Mutating a minibinder against a Bacillales HTH luxR-type domain-containing protein

Target sequence: MMPIHADELNVLHQFYSNYGLTQREKEILSLLATYGYTNKEIAENCCISEKTVKIHLANIMNKIGIGSMRKLLALLLQQALLVSRLGANDQVRVASVGMV

Starting binder: SPAARAILDLIESLINQFKAISEDMDEAGLTAEDVRKIADKTEDFERDVYGVRDLVKTKLTPEEARRLEFTMKLFFQAIDLLKEDTQELKDAL

Co-folded model of the target and the binder:
Amino acid sequence: MMPIHADELNVLHQFYSNYGLTQREKEILSLLATYGYTNKEIAENCCISEKTVKIHLANIMNKIGIGSMRKLLALLLQQALLVSRLGANDQVRVASVGMV
Amino acid sequence: SPAARAILDLIESLINQFKAISEDMDEAGLTAEDVRKIADKTEDFERDVYGVRDLVKTKLTPEEARRLEFTMKLFFQAIDLLKEDTQELKDAL
């Protein structure tokens, strides 16, 4: 299993801190968001059934207040873009300050 | 770099595309024509994601490209999810 990059860790940490996810929910979200694992692959990695994975995903979505996996991915994409823009701003901070 | 900023703007546009398709899928009373339009938009989204991937590979430094790996992985997951959900809509008709 490849190690999680610092940028990915920042996005996931913000997510975890904001929504009160259980440890198992964090593991499942991380596997989905970092590796693109299917429910079957998550189930195998966590040694649980696919039905249990689906229940955890439903609980994650309920805690976030969204009704679909599409909305979860959209939220993750928005966070990833924010992280990427902040990293770019650090490298070209002067130019970024001049843009309003 | 200017190329990196341009690609981040394209990524933002892709995110808005994905959200628009997702909203279309959530509408009530979808007809077969609505689902065909959603499928077409999904194909457009997939094409555009691959286009951005190619730009990341050809226009960015390896370090810049590496910082976008997570984002690109999420887009490929989004493509797969849209295809799955489009098929579910077709099956429901």
């Amino acid at each position: 299993m490849m190690p999680i990059h610092a940028d990915e860790l920042n996005v996931l940490h913000q997510f975890y801190s904001n929504y009160g996810l259980t440890q198992r929910e964090k593991e499942i979200l991380s596997l989905l968001a970092t590796y693109g694992y299917t429910n079957k692959e998550i189930a195998e990695n966590c040694c649980i059934s696919e039905k249990t994975v689906k229940i955890h995903l439903a609980n994650i979505m309920n805690k976030i207040g969204i009704g679909s996996m599409r909305k979860l991915l959209a939220l993750l994409l928005q966070q990833a873009l924010l992280v990427s823009r902040l990293g770019a701003n650090d490298q070209v901070r002067v130019a970024s300050v001049g843009m309003v | 770099s200017p190329a990196a900023r341009a690609i981040l703007d394209l990524i933002e546009s892709l995110i808005n595309q994905f959200k628009a398709i997702s909203e279309d899928m959530d509408e009530a009373g979808l007809t077969a024509e609505d689902v065909r339009k959603i499928a077409d938009k999904t194909e457009d989204f997939e094409r555009d994601v691959y286009g951005v991937r190619d730009l990341v590979k050809t226009k960015l430094t390896p370090e810049e490209a590496r910082r976008l790996e997570f984002t690109m992985k999420l887009f490929f997951q989004a493509i797969d999810l849209l295809k799955e959900d489009t098929q579910e809509l077709k099956d429901a008709l």

All structures and effects described here are computed predictions, not measurements.

1. Problem: Binder L74 rests on target A33, L76 and L77, while binder Q77 meets target G36 and hydrogen-bonds to the L32 backbone. Does L74R/Q77H compromise binding relative to the start? Solution: No, predicted binding matches it, and the start remains the running best. The pose shifts, both new residues touch target L73, and R74 hydrogen-bonds to the target's A33 backbone, perhaps offsetting the lost bond.

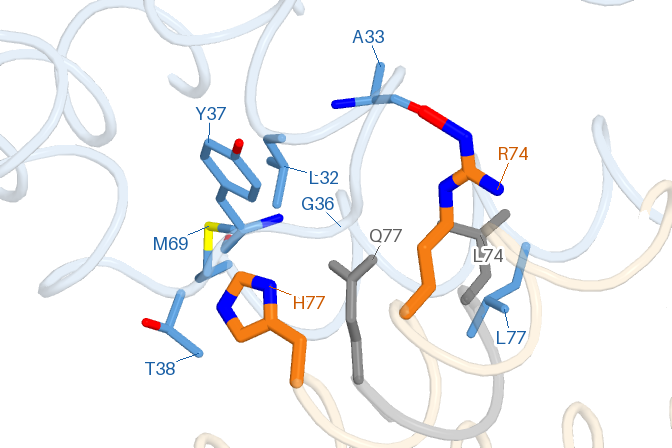
L74R/Q77H near target L32, A33 and L77, with old side chains gray, new ones orange and target residues blue. Dashes in these pictures mark polar contacts in a single prediction; the discussion ignores those that don't recur across predictions.

2. Problem: Binder D9 and D85 form salt bridges with target R85 and R70, respectively. Which way does D9E/D85E shift affinity? Solution: Neither way, by prediction. E9 only grazes R85, but E85 keeps the R70 bridge, suggesting that either acid serves there.

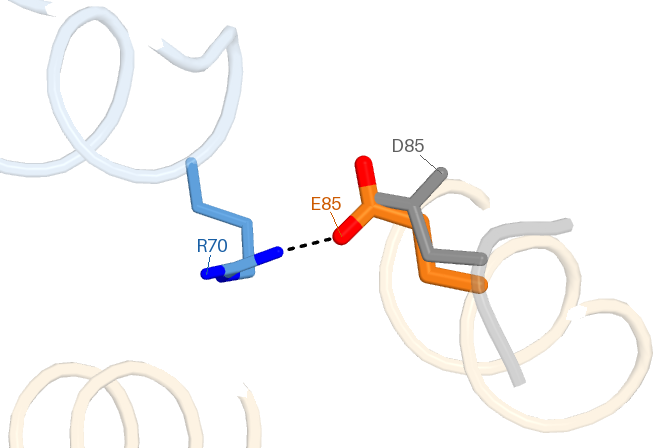
D85E beside target R70.

3. Problem: Binder F18 nestles among target R70, L73, A74 and L77, while binder R66 brushes target H5. Is F18M/R66E binding stronger or weaker? Solution: Neither; it is predicted to be about equal. E66 makes no lasting contact, and M18 keeps the ring's partners, probably because it too is large and hydrophobic.

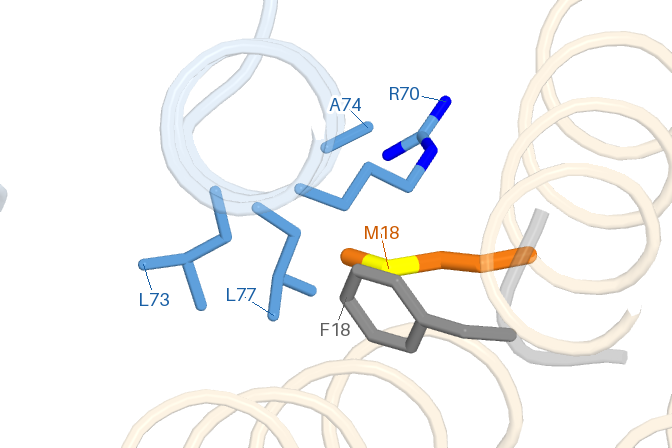
F18M among target R70, L73, A74 and L77.

4. Problem: Binder T71 skims target L77, A80 and S84, and binder F75 leans on that same leucine. Does T71M/F75V improve binding? Solution: No, modelled binding is on a par. M71 settles against target A80 and L81 while V75 nearly loses contact, so gain and loss may cancel.

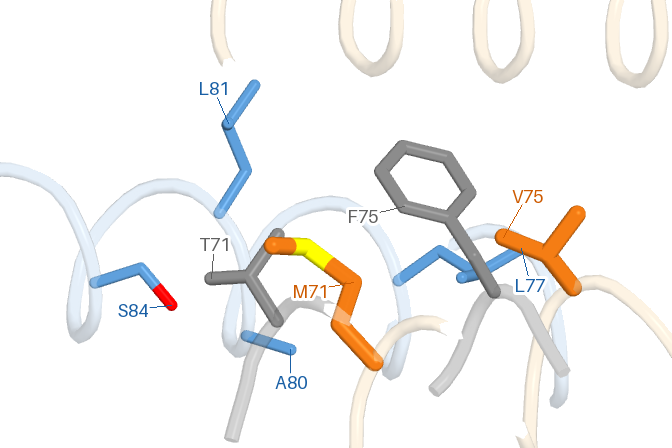
T71M/F75V near target L77, A80, L81 and S84.

5. Problem: Binder F18 covers a largely nonpolar patch, and binder R67 grazes target D7, S84 and Q91. What happens with F18E/R67Y? Solution: Predicted binding decreases. Y67 gains a backbone hydrogen bond to target S84, but E18 retains only target A74. A charge probably suits this patch poorly, though neither mutation is isolated.

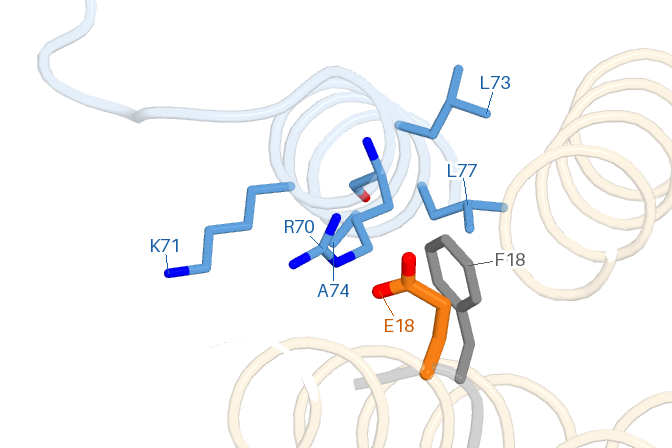
F18E near target R70, L73, A74 and L77.

6. Problem: Binder F18 lies against the target's R70–L77 stretch, and binder Q77 bonds to the backbone of target L32. Would F18M/Q77L outcompete the running best? Solution: Plausibly not; they are modelled as evenly matched. M18 keeps its partners, and the new leucine touches target L32 and G36 without the hydrogen bond, which appears dispensable.

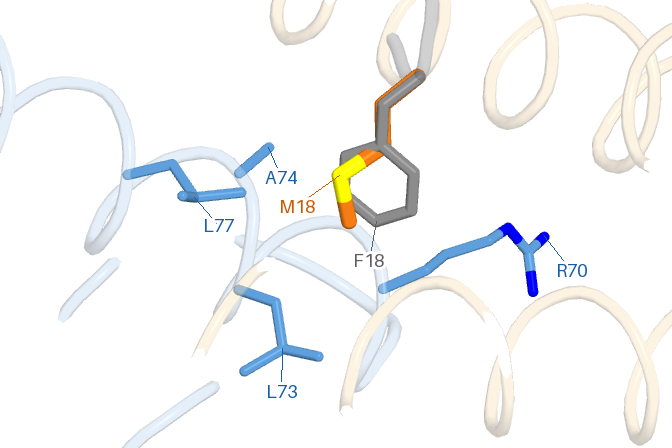
F18M against target R70, L73, A74 and L77.

7. Problem: Binder L8 touches target L81, S84 and R85, and binder Q77 meets target L32 and G36. Does L8Q/Q77L compromise binding? Solution: No, it is a predicted improvement and becomes the running best. Q8 hydrogen-bonds to the side chain and backbone of target S84, while the new leucine lies against target G36, Y37, T38 and L73. Either the polar bonds or the fit against this loop could contribute.

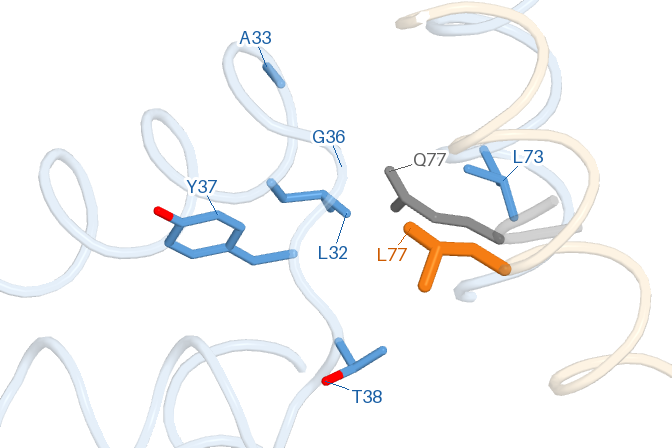
Q77L beside target G36, Y37, T38 and L73.

8. Problem: Binder Y50, on helix 2, has no stable target contact, while binder F70, on helix 3, touches target A33, T34, Y35 and A80. Which way does Y50E/F70L shift affinity? Solution: Upward; predicted affinity rises greatly, and both mutations join the running best. E50 also lacks stable contact and L70 keeps the same partners, so the contacts neither explain the gain nor identify its source.

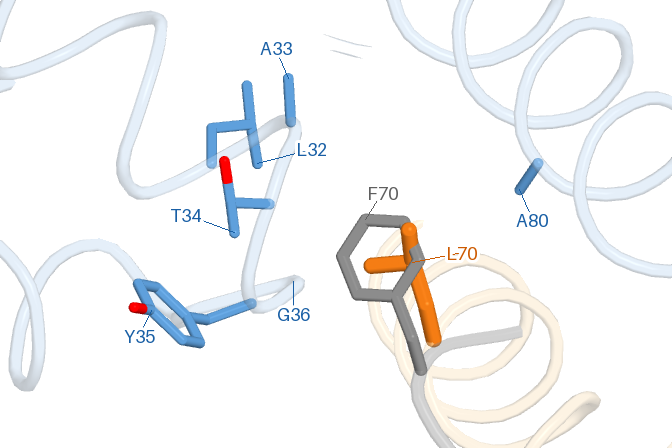
F70L among target A33, T34, Y35 and A80.

9. Problem: Binder Q8 hydrogen-bonds to target S84, and binder V35 has no steady target partner. Is Q8L/V35I binding stronger or weaker? Solution: Neither; computed binding is about equal. I35 stays off the interface, and L8 keeps target L81 and R85 but loses the S84 bonds, suggesting that they add little here.

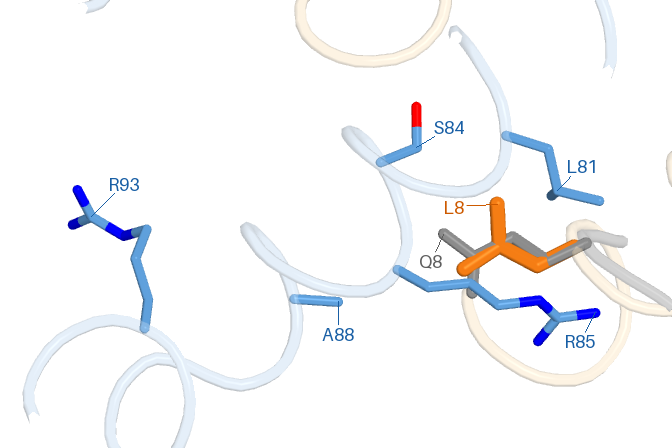
Q8L near target L81, S84 and R85.

10. Problem: Binder D9 pairs with target R85, and binder F75 rests on target L77. Does D9L/F75L improve on the running best? Solution: No, predicted binding is level. L9 gives up the salt bridge, which seems expendable, and L75 preserves the nonpolar contact.

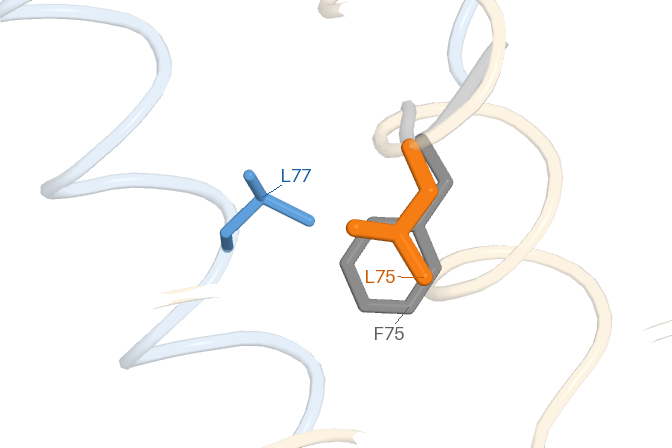
F75L against target L77.

11. Problem: Binder S1 makes no lasting contact, and binder K73 brushes target Y35 and G36. What happens with S1N/K73I? Solution: Binding is expected to decrease. N1 stays free and I73 meets G36, but binder L77 loses target Y37. The branched side chain may disturb the fit against this loop, although S1N cannot be excluded.

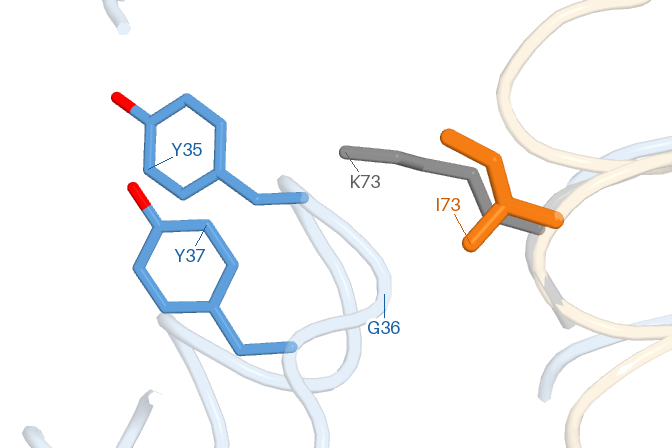
K73I beside target Y35, G36 and Y37.

12. Problem: Binder K19 touches target A74, and binder F75 touches target L77. Would K19E/F75V outcompete the running best? Solution: Plausibly not; the prediction is a tie. Both contacts persist, and E19 adds a hydrogen bond to target Q78. Position 75 apparently needs no aromatic ring.

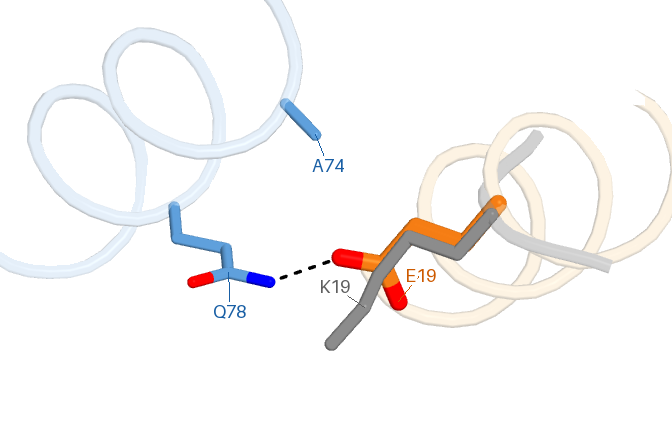
K19E near target A74 and Q78.

13. Problem: Binder F18 sits on target R70, L73, A74 and L77, while the binder's own L77 contacts the target's G36–T38 loop and L73. Does F18D/L77R compromise binding? Solution: Yes, predicted binding falls sharply. D18 scarcely reaches the target, and R77 keeps L73 but trades those loop contacts for a hydrogen bond to target N39. Replacing two hydrophobic side chains with charged ones probably costs more than that bond repays.

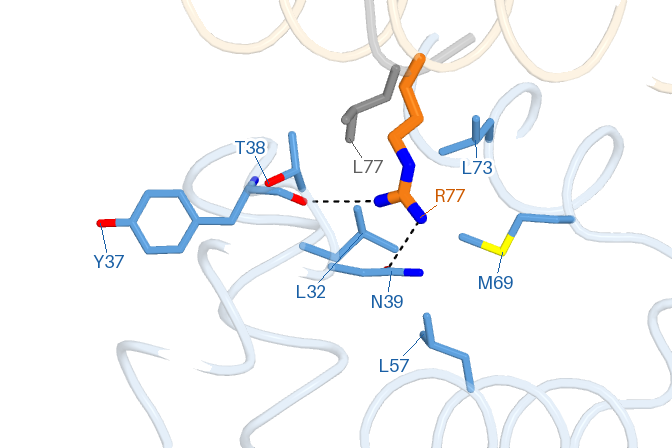
L77R near target Y37, T38, N39 and L73.

14. Problem: Binder E12 touches target L81 and bridges to target R85, while binder L77 lines the target's G36–T38 loop. Which way does E12G/L77H shift affinity? Solution: Downward; predicted affinity drops. G12 has no side chain to form the bridge, and H77 keeps only target L73. Either loss could be responsible.

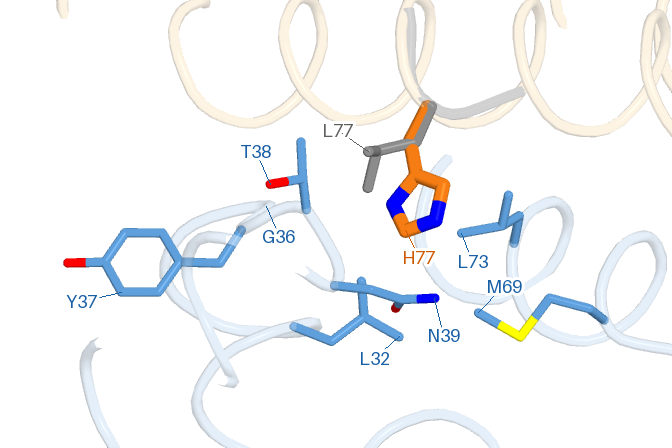
L77H near target G36, Y37, T38 and L73.

15. Problem: Binder Q8 bonds to target S84, and binder D26 forms salt bridges with target R70 and K71. Is Q8T/D26E binding stronger or weaker? Solution: Neither; it is modelled as about equal. T8 loses S84 but still touches target L81, and E26 keeps both bridges, so the longer acid seems to fit.

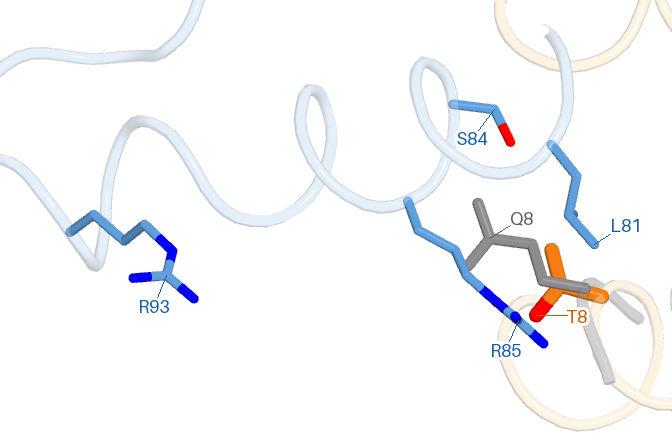
Q8T beside target L81, S84 and R85.

16. Problem: Binder D26 pairs with target R70 and K71, and binder L68 grazes target S84. Does D26N/L68R improve binding? Solution: No, computed binding is on a par. R68 only skims target S84 and A88, while neutral N26 hydrogen-bonds to R70, which may stand in for the salt bridges.

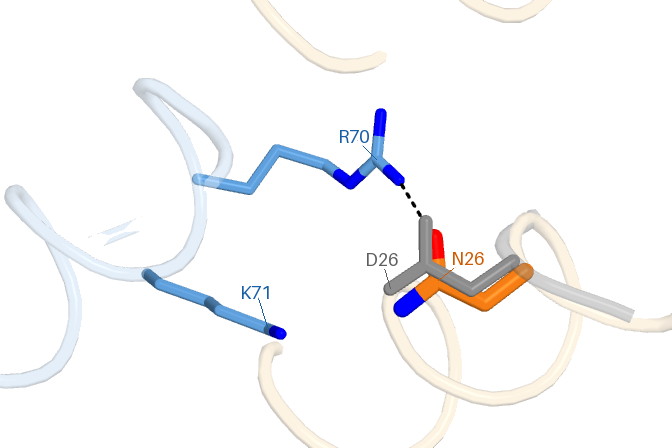
D26N beside target R70 and K71.

The best design overall carries L8Q/Y50E/F70L/Q77L and is predicted to bind far better than the start, with a confidently modelled interface.

Final binder: SPAARAIQDLIESLINQFKAISEDMDEAGLTAEDVRKIADKTEDFERDVEGVRDLVKTKLTPEEARRLELTMKLFFLAIDLLKEDTQELKDAL

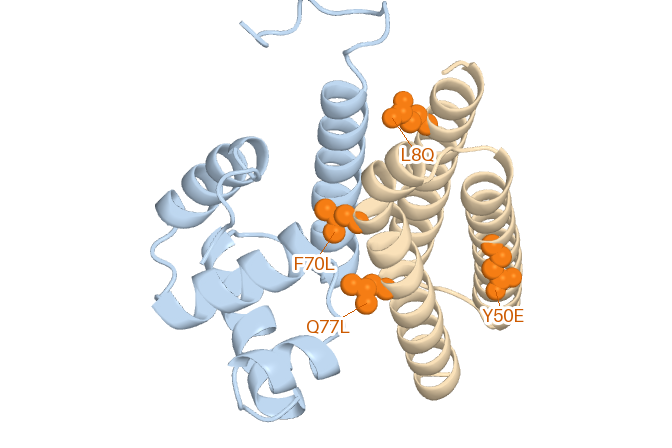
The final complex, with the target pale blue, the binder pale orange and side chains that differ from the start as orange spheres.

The predictions favor a hydrophobic face built from binder helices 1 and 3. Binder I11, I15, F18, L74, F75 and L81 cover the target helix running from M69 to L81. Position 18 suits a large nonpolar residue, phenylalanine or methionine, whereas position 75 tolerates smaller ones. Leucines at binder 70 and 77 suit the target's A33–T38 stretch, although each gain came with a partner mutation, Y50E or L8Q, and Q77L brought none alongside F18M.

Around this face, binder acids at 9, 12, 26 and 85 meet target R85, R70 and K71. The charges at 9 and 26 each appear dispensable, and position 8 accepts glutamine, leucine or threonine. The predictions disfavor acids at binder 18 and the replacement of binder L77 with arginine or histidine, and they suggest keeping binder E12 and K73. Each of these cautions rests on paired mutations.